# Mutating a minibinder against a Xanthomonadales MmcQ/YjbR family DNA-binding protein

Target sequence: MDQTTLHAWLDPLPGVSHDIKWQDDLVYMVAGKMFAVYCFQGKNHGQISFKVEETRFLELTDQPHVIPAPYMARAHWVSVLPSAAWSPAEFKKVLLHAYQLVRARLPKKTQRELGAN

Starting binder: MSNEEKLRKLLDSKLYKEALKIVEEFREEIKNVPKEELPTEDEIYASVRAALEDLGIDIEKDPKVFEVVAAAKFEARNAKQ

Co-folded model of the target and the binder:
């Protein structure tokens, strides 16, 4: 997984922007709300963190190399460690789903403005 | 209404009592973290904001939520060892 692949998947989605935060993290947002983080350098290099449903949180964090996201677990974020060996297709699925989860909580007017896609 | 009155009213709200519980739990989580390993103020804000949003609290649309966020930033900064 790298920044170029994430940009290709996520930048085309309605309302998506990204920014570098906290020195080491590429943060993806929809209408200013975070839904995914890729740590591209430093202590946690290679970790990808994202929003999941509350009902999926325990299931995912029971898997090897998938942990509650540091300081974000009560918001139902998980972190997939680089050792998890997830396929690109698995990452794309969960990242697109994280986008939809966060988008669904936006104000209805904002959702309608994005909903042409 | 004074800021003290706004905070008191907010603290009595059931929804914001749950939000303040999130702040307290986060404060306990970082209480024993070494100073050099503490999250930055912006990371703390992002974490608390994300948890509040998961409860359906939109900090940008609700003036009461602004008071909760201000309290959360204060509590998180003061949770240092």
């Amino acid at each position: 997984m790298d920044q170029t692949t994430l940009h290709a998947w996520l930048d085309p989605l309605p309302g998506v922007s990204h920014d570098i935060k906290w020195q080491d993290d590429l943060v993806y947002m929809v209408a200013g709300k975070m839904f995914a983080v890729y740590c591209f350098q430093g202590k946690n290099h290679g970790q990808i963190s994202f929003k999941v449903e509350e009902t999926r949180f325990l299931e995912l964090t029971d898997q090897p190399h998938v942990i509650p996201a540091p300081y974000m677990a009560r918001a139902h974020w998980v972190s997939v460690l680089p050792s998890a060996a997830w396929s690109p297709a698995e990452f794309k699925k969960v990242l697109l789903h994280a986008y939809q989860l966060v988008r669904a909580r936006l104000p209805k007017k904002t959702q309608r403005e994005l909903g042409a896609n | 209404m004074s800021n003290e009155e706004k905070l008191r009213k907010l603290l009595d709200s059931k929804l914001y009592k749950e939000a303040l519980k999130i702040v307290e739990e986060f404060r306990e989580e970082i209480k024993n973290v070494p100073k050099e390993e503490l999250p930055t103020e912006d990371e703390i804000y992002a974490s608390v904001r994300a948890a509040l949003e998961d409860l359906g609290i939109d900090i940008e649309k609700d003036p009461k939520v602004f008071e909760v966020v201000a309290a959360a930033k204060f509590e998180a900064r003061n949770a240092k060892q």

All structures, and all verdicts on whether a mutation strengthens, weakens or preserves binding, are computed rather than measured.

## Mutant 1: Phe26Leu

Problem: Binder Phe26, in helix 2, rests against target Tyr71. Comment on whether Phe26Leu favours or disfavours binding.

Solution: It is predicted to favour binding and becomes the running best. Leucine keeps the Tyr71 contact, so a ring seems unnecessary, though the contacts do not explain the gain.

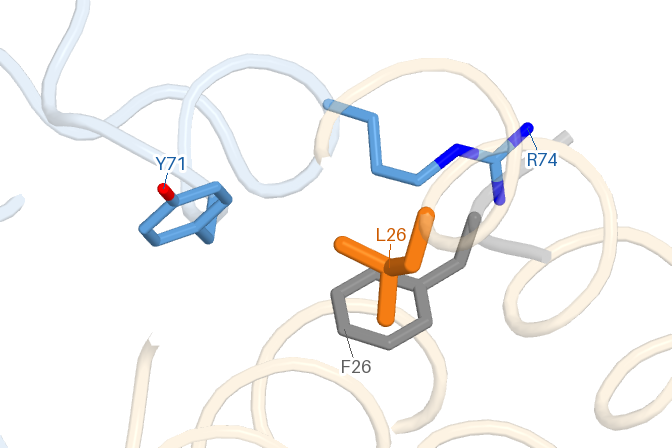
Phe26Leu near target Tyr71 and Arg74, with the old side chain gray, the new one orange and target residues blue. In every panel, a dashed line is a polar contact in that particular model; only those that persist from model to model count as bonds in the text.

## Mutant 2: Glu25Met, Glu53Lys

Problem: Binder Glu25 (helix 2) and Glu53 (helix 3) form salt bridges with target Arg74 and Lys33, respectively. What affinity change is expected from these mutations?

Solution: A large decrease, so both are discarded. No reliable pose emerges. Removing two acids that face positive charges, and making one positive itself, is a plausible cause.

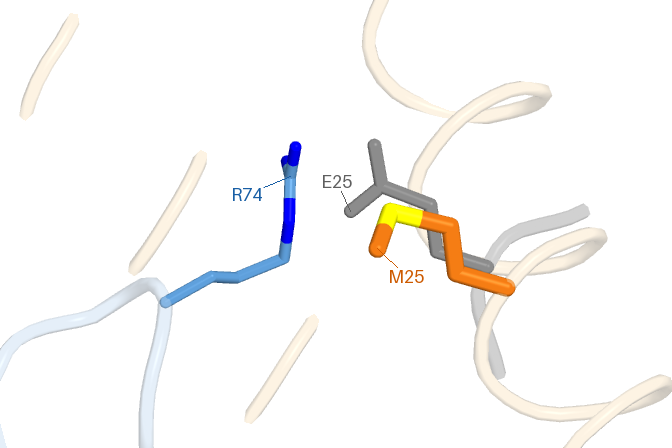
Glu25Met overlaid on the earlier pose, beside target Arg74.

## Mutant 3: Lys9Glu, Val48Ala, Lys73Met

Problem: Binder Lys9 (helix 1), Val48 (helix 3) and Lys73 (helix 4) make no lasting target contact. Do these mutations improve the binder?

Solution: It appears so, by a large predicted margin, and all three join the running best. The new residues also lack steady contacts, but the pose shifts: binder Thr40 meets target Lys43, and binder Asp42 approaches target Asp24 and Asp25. The benefit is presumably indirect and cannot be assigned to one mutation.

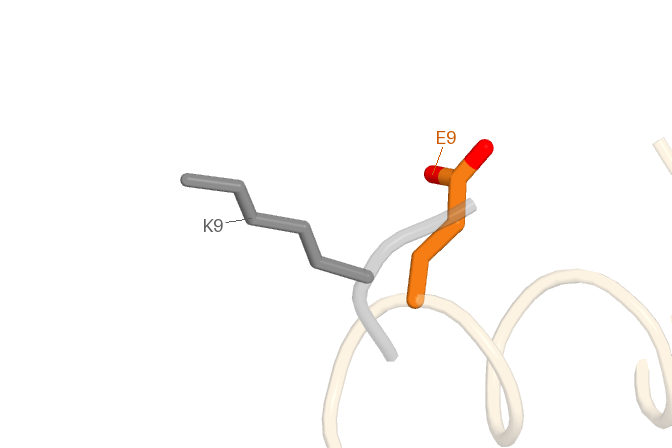
Lys9Glu, with the old binder overlaid on the new pose and no target residue nearby.

## Mutant 4: Glu37Met, Ile59Ala

Problem: In the binder's loops, Glu37 grazes target Lys43 and Tyr71, while binder Ile59 has no steady partner. Do these mutations leave affinity intact?

Solution: No, predicted affinity drops sharply, and the running best stands. The pose becomes uncertain. Such sparse contacts do not explain the loss.

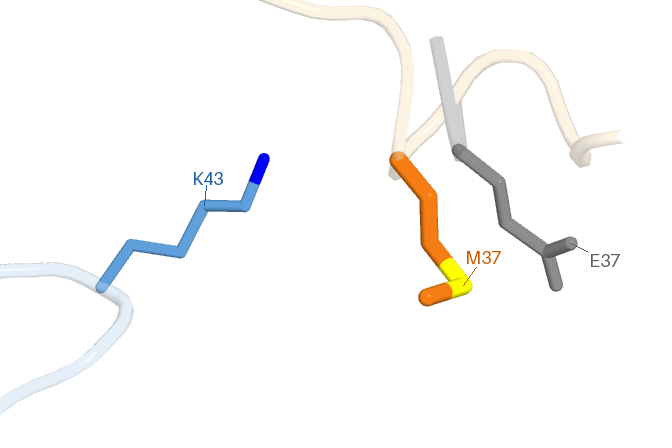
Glu37Met near target Lys43.

## Mutant 5: Glu25Ala, Ala50Val

Problem: Binder Glu25 pairs with target Arg74, and binder Ala50 (helix 3) nestles against target Met72 and Trp77. Do these mutations impair binding?

Solution: Yes, modelled binding is badly impaired, and neither is kept. Ala25 touches Arg74 without a salt bridge, while Val50 additionally reaches target Met34 and Ala75. Crowding by the branched valine, the lost polar contact, or both may be responsible.

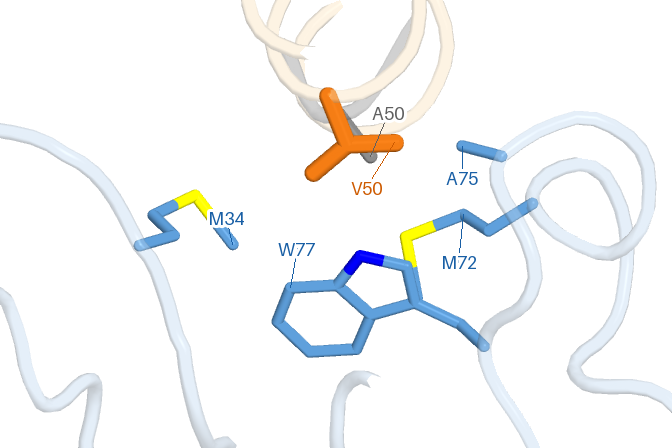
Ala50Val among target Met34, Met72, Ala75 and Trp77.

## Mutant 6: Glu25Asp, Glu43Gln

Problem: Binder Glu43 (helix 3) has a salt bridge to target Lys43, a hydrogen bond to target Asn44 and contacts with target Pro70 and Tyr71. Binder Glu25 pairs with target Arg74. If we make both mutations, do we lose affinity?

Solution: Yes, predicted affinity falls, and both are dropped. In a shifted pose, Asp25 keeps its salt bridge, but Gln43 merely brushes target Trp22. Losing Glu43's network is the likelier cause.

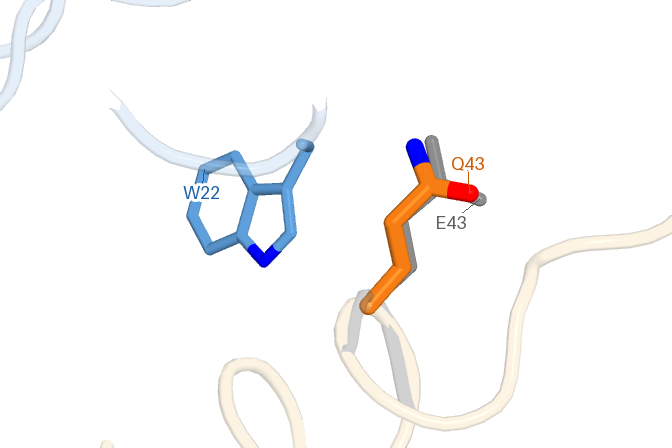
Glu43Gln near target Trp22, with the old binder overlaid on the new pose.

## Mutant 7: Glu25Asp, Ala50Gln, Asp58Asn

Problem: Binder Glu25 and Ala50 contact the target's Arg74 and Met72/Trp77 patch, respectively; binder loop residue Asp58 skims target Lys33. Comment on whether these mutations favour binding.

Solution: They are predicted to disfavour it strongly and are discarded. Asp25 retains the bridge, Asn58 loses contact, and Gln50 adds a hydrogen bond to Trp77. As with valine, binder Ile30 leaves target Tyr71, suggesting that bulk at position 50 disturbs the fit.

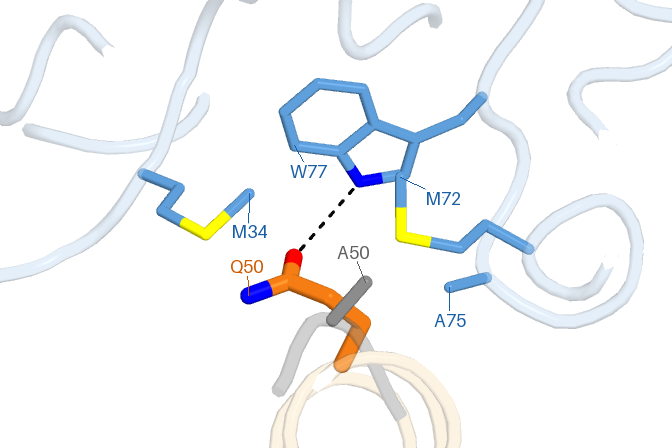
Ala50Gln among target Met34, Met72, Ala75 and Trp77.

## Mutant 8: Glu25His, Asp42Ser

Problem: Binder Glu25 bridges to target Arg74, and binder Asp42 (helix 3) lies beside target Asp24 and Asp25. What affinity change is expected?

Solution: An increase, making this the running best. His25 hydrogen-bonds to Arg74, and Ser42 sits against Asp24. Relief of repulsion between acids probably helps, although neither mutation is tested alone.

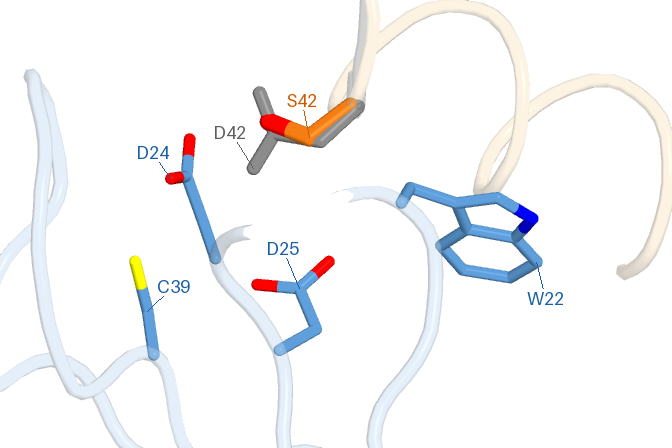
Asp42Ser near target Trp22, Asp24, Asp25 and Cys39.

## Mutant 9: Glu29Gln, Ser47Gly, Ala51Arg

Problem: Binder Glu29 (helix 2) and Ser47 (helix 3) touch target Tyr71, the serine hydrogen-bonding to its backbone. Binder Ala51 (helix 3) has no steady partner. Is this mutant an improvement?

Solution: It appears not; predicted binding hardly changes, and the running best stays. Gln29 still touches Tyr71, Gly47 loses the hydrogen bond, and Arg51 leans on target Arg74 despite their like charges. Gains and losses may cancel.

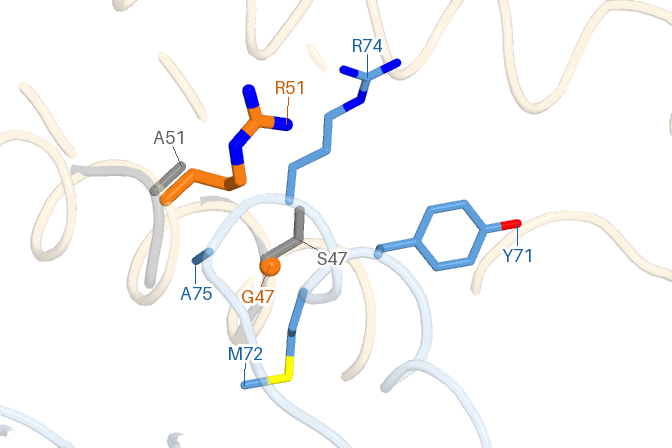
Ser47Gly and Ala51Arg near target Tyr71, Met72, Arg74 and Ala75.

## Mutant 10: Ser47Gly, Ala51Arg

Problem: Binder Ser47, bonded to target Tyr71, and the unengaged binder Ala51 now change without Glu29Gln. Is affinity left intact?

Solution: Yes, computed affinity is about the same, and the pair is not adopted. The hydrogen bond again gives way to contact with target Arg74, which binder Glu29 now bridges. Glu29's charge seems to matter little here.

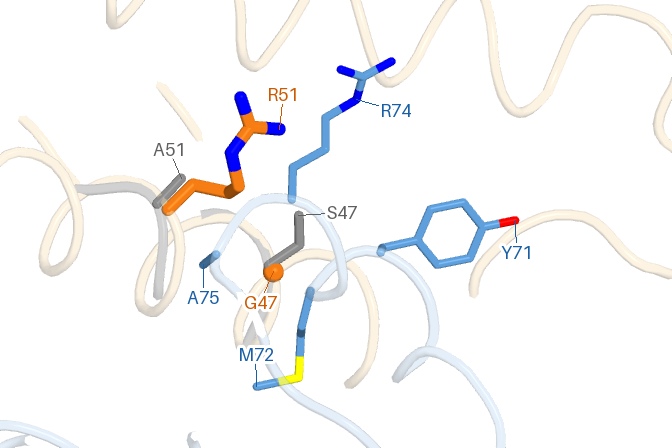
Ser47Gly and Ala51Arg beside target Tyr71, Met72, Arg74 and Ala75.

## Mutant 11: Leu26Met, Glu43Leu, Arg49Lys

Problem: Binder Leu26 touches target Tyr71, and binder Glu43 bonds to target Lys43 and Asn44. Binder Arg49 (helix 3) lies against target Trp22 and Met34 and hydrogen-bonds to target Gly32's backbone. Do these mutations impair binding?

Solution: Yes, severely in the prediction, so none is kept. The pose shifts: Met26 retains Tyr71, Leu43 touches target Trp22 and Tyr71, and Lys49 disengages. Lost polar anchors probably contribute.

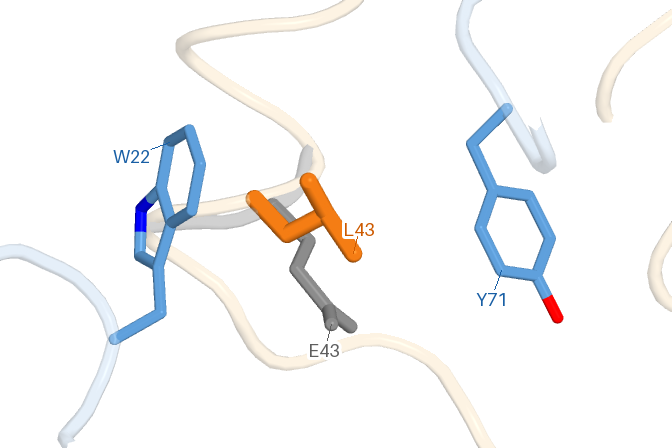
Glu43Leu near target Trp22 and Tyr71, with the old binder overlaid on the new pose.

## Mutant 12: Leu38Phe, Pro39Lys, Ser42Val

Problem: In a binder loop, Leu38 grazes target Lys43 and Tyr71, and its neighbour Pro39 rests on that tyrosine. Binder Ser42 touches target Asp24. If we mutate all three, do we lose affinity?

Solution: Yes, predicted affinity falls steeply, and the mutant is discarded. No dependable pose remains. Replacing proline may loosen the loop, and valine may suit the acidic patch poorly.

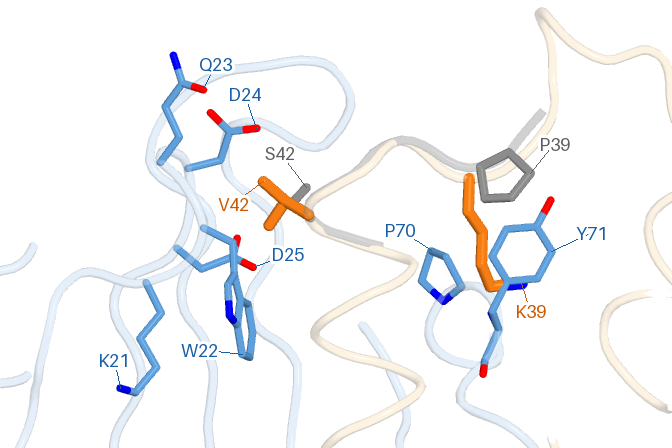
Ser42Val and Pro39Lys overlaid on the earlier pose, near target Trp22, Asp24, Asp25 and Tyr71.

## Mutant 13: Glu43Arg, Ser47His, Glu60Asp

Problem: Binder Glu43, Ser47 and loop residue Glu60 contact target Lys43, Tyr71 and Gly32, respectively. Comment on whether these mutations favour binding.

Solution: They strongly disfavour modelled binding, leaving the running best unchanged. The binder cannot be placed confidently. Arg43 may repel target Lys43, and histidine may be too bulky for serine's place.

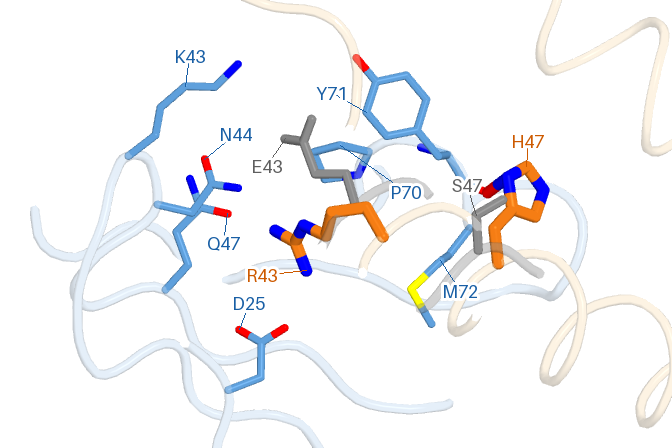
Glu43Arg and Ser47His near target Lys43, Asn44, Pro70 and Tyr71.

## Mutant 14: Glu43Ile

Problem: Binder Glu43 bonds to target Lys43 and Asn44 while touching target Pro70 and Tyr71. What affinity change is expected for Glu43Ile?

Solution: A large decrease, so glutamate stays. Isoleucine contacts target Trp22 and Tyr71 but makes neither polar bond. This lone mutation suggests that hydrophobic packing cannot replace those bonds.

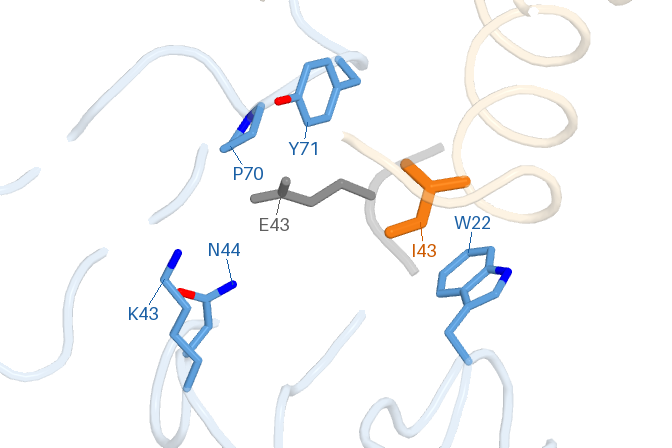
Glu43Ile among target Trp22, Lys43, Asn44, Pro70 and Tyr71.

## Mutant 15: His25Asp, Ala51Arg

Problem: Binder His25 hydrogen-bonds to target Arg74; binder Ala51 lacks a steady contact. Do these mutations improve the binder?

Solution: It appears not; predicted binding is similar, and neither is adopted. Asp25 and binder Glu29 form salt bridges with Arg74, perhaps offsetting Arg51's like charge beside it.

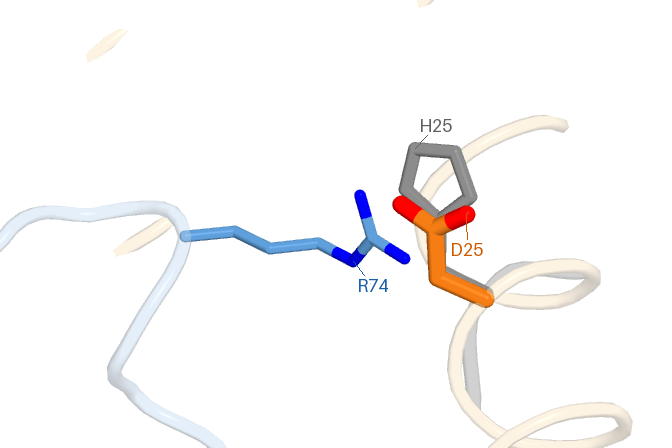
His25Asp beside target Arg74.

## Mutant 16: Leu7Ala, Glu43Gln

Problem: Binder Leu7 (helix 1) makes no lasting target contact, whereas binder Glu43 holds target Lys43 and Asn44. Do these mutations leave affinity intact?

Solution: No, computed affinity drops, and the running best stands. Ala7 remains unengaged, and Gln43 touches only target Tyr71. The missing charge again seems responsible, though Leu7Ala could affect the fold.

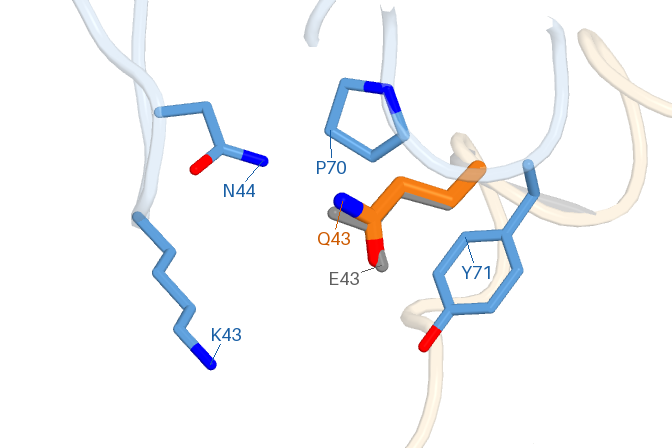
Glu43Gln near target Lys43, Asn44, Pro70 and Tyr71.

## Mutant 17: His25Gln, Tyr45Phe, Ile57Asp

Problem: Binder His25 bonds to target Arg74, binder Tyr45 (helix 3) meets target Trp22, and binder loop residue Ile57 brushes target Lys33. Do these mutations impair binding?

Solution: Yes, predicted binding weakens, and none is kept. Phe45 retains Trp22 and Asp57 gains a backbone hydrogen bond with Lys33. However, Gln25 and binder Ser47 lose their hydrogen bonds, which may explain the decline.

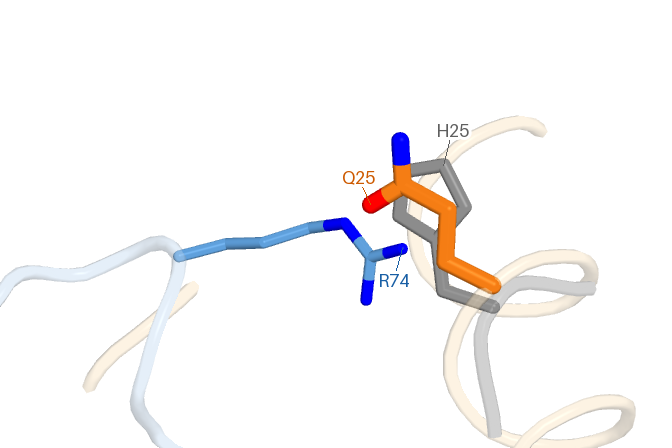
His25Gln beside target Arg74.

## The overall best design

Mutant 8 carries Lys9Glu, Glu25His, Phe26Leu, Asp42Ser, Val48Ala and Lys73Met. Its interface is confidently modelled, and it is predicted to bind far better than the starting binder.

Final sequence: MSNEEKLRELLDSKLYKEALKIVEHLREEIKNVPKEELPTESEIYASARAALEDLGIDIEKDPKVFEVVAAAMFEARNAKQ

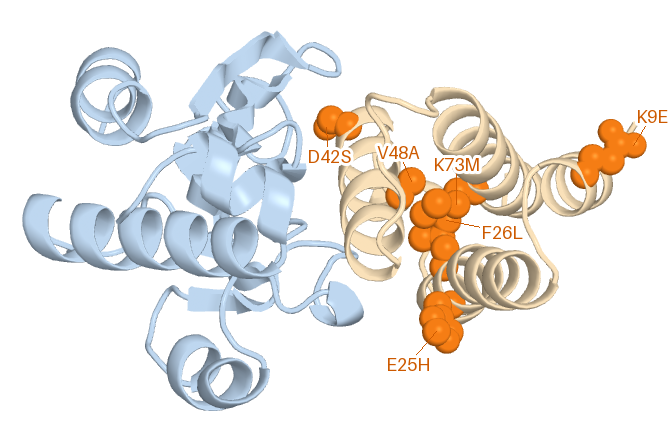
The final complex, with the target pale blue, the binder pale orange and mutated side chains as orange spheres.

## What this target wants from a binder

The predictions favour an interface built on binder helix 3. The clearest preference is glutamate at 43, facing target Lys43 and Asn44. Combined mutations also point to a small, neutral, polar residue at 42 beside target Asp24, arginine at 49 against target Trp22 and Met34, and alanine at 50 against target Trp77. Binder acids at 53 and 54 face target Lys33 and Lys51.

On helix 2, the predictions favour leucine over phenylalanine at 26, which joins binder Ile30 and Pro39 around target Tyr71. Position 25 seems to suit a residue that hydrogen-bonds or forms a salt bridge with target Arg74. Positions without direct contacts can also matter greatly.

The predictions argue against neutral, hydrophobic or positive replacements at binder position 43 and, less certainly, against an acid at 42, bulk at 50, lysine at 53 and remodelling the loop at 37–39.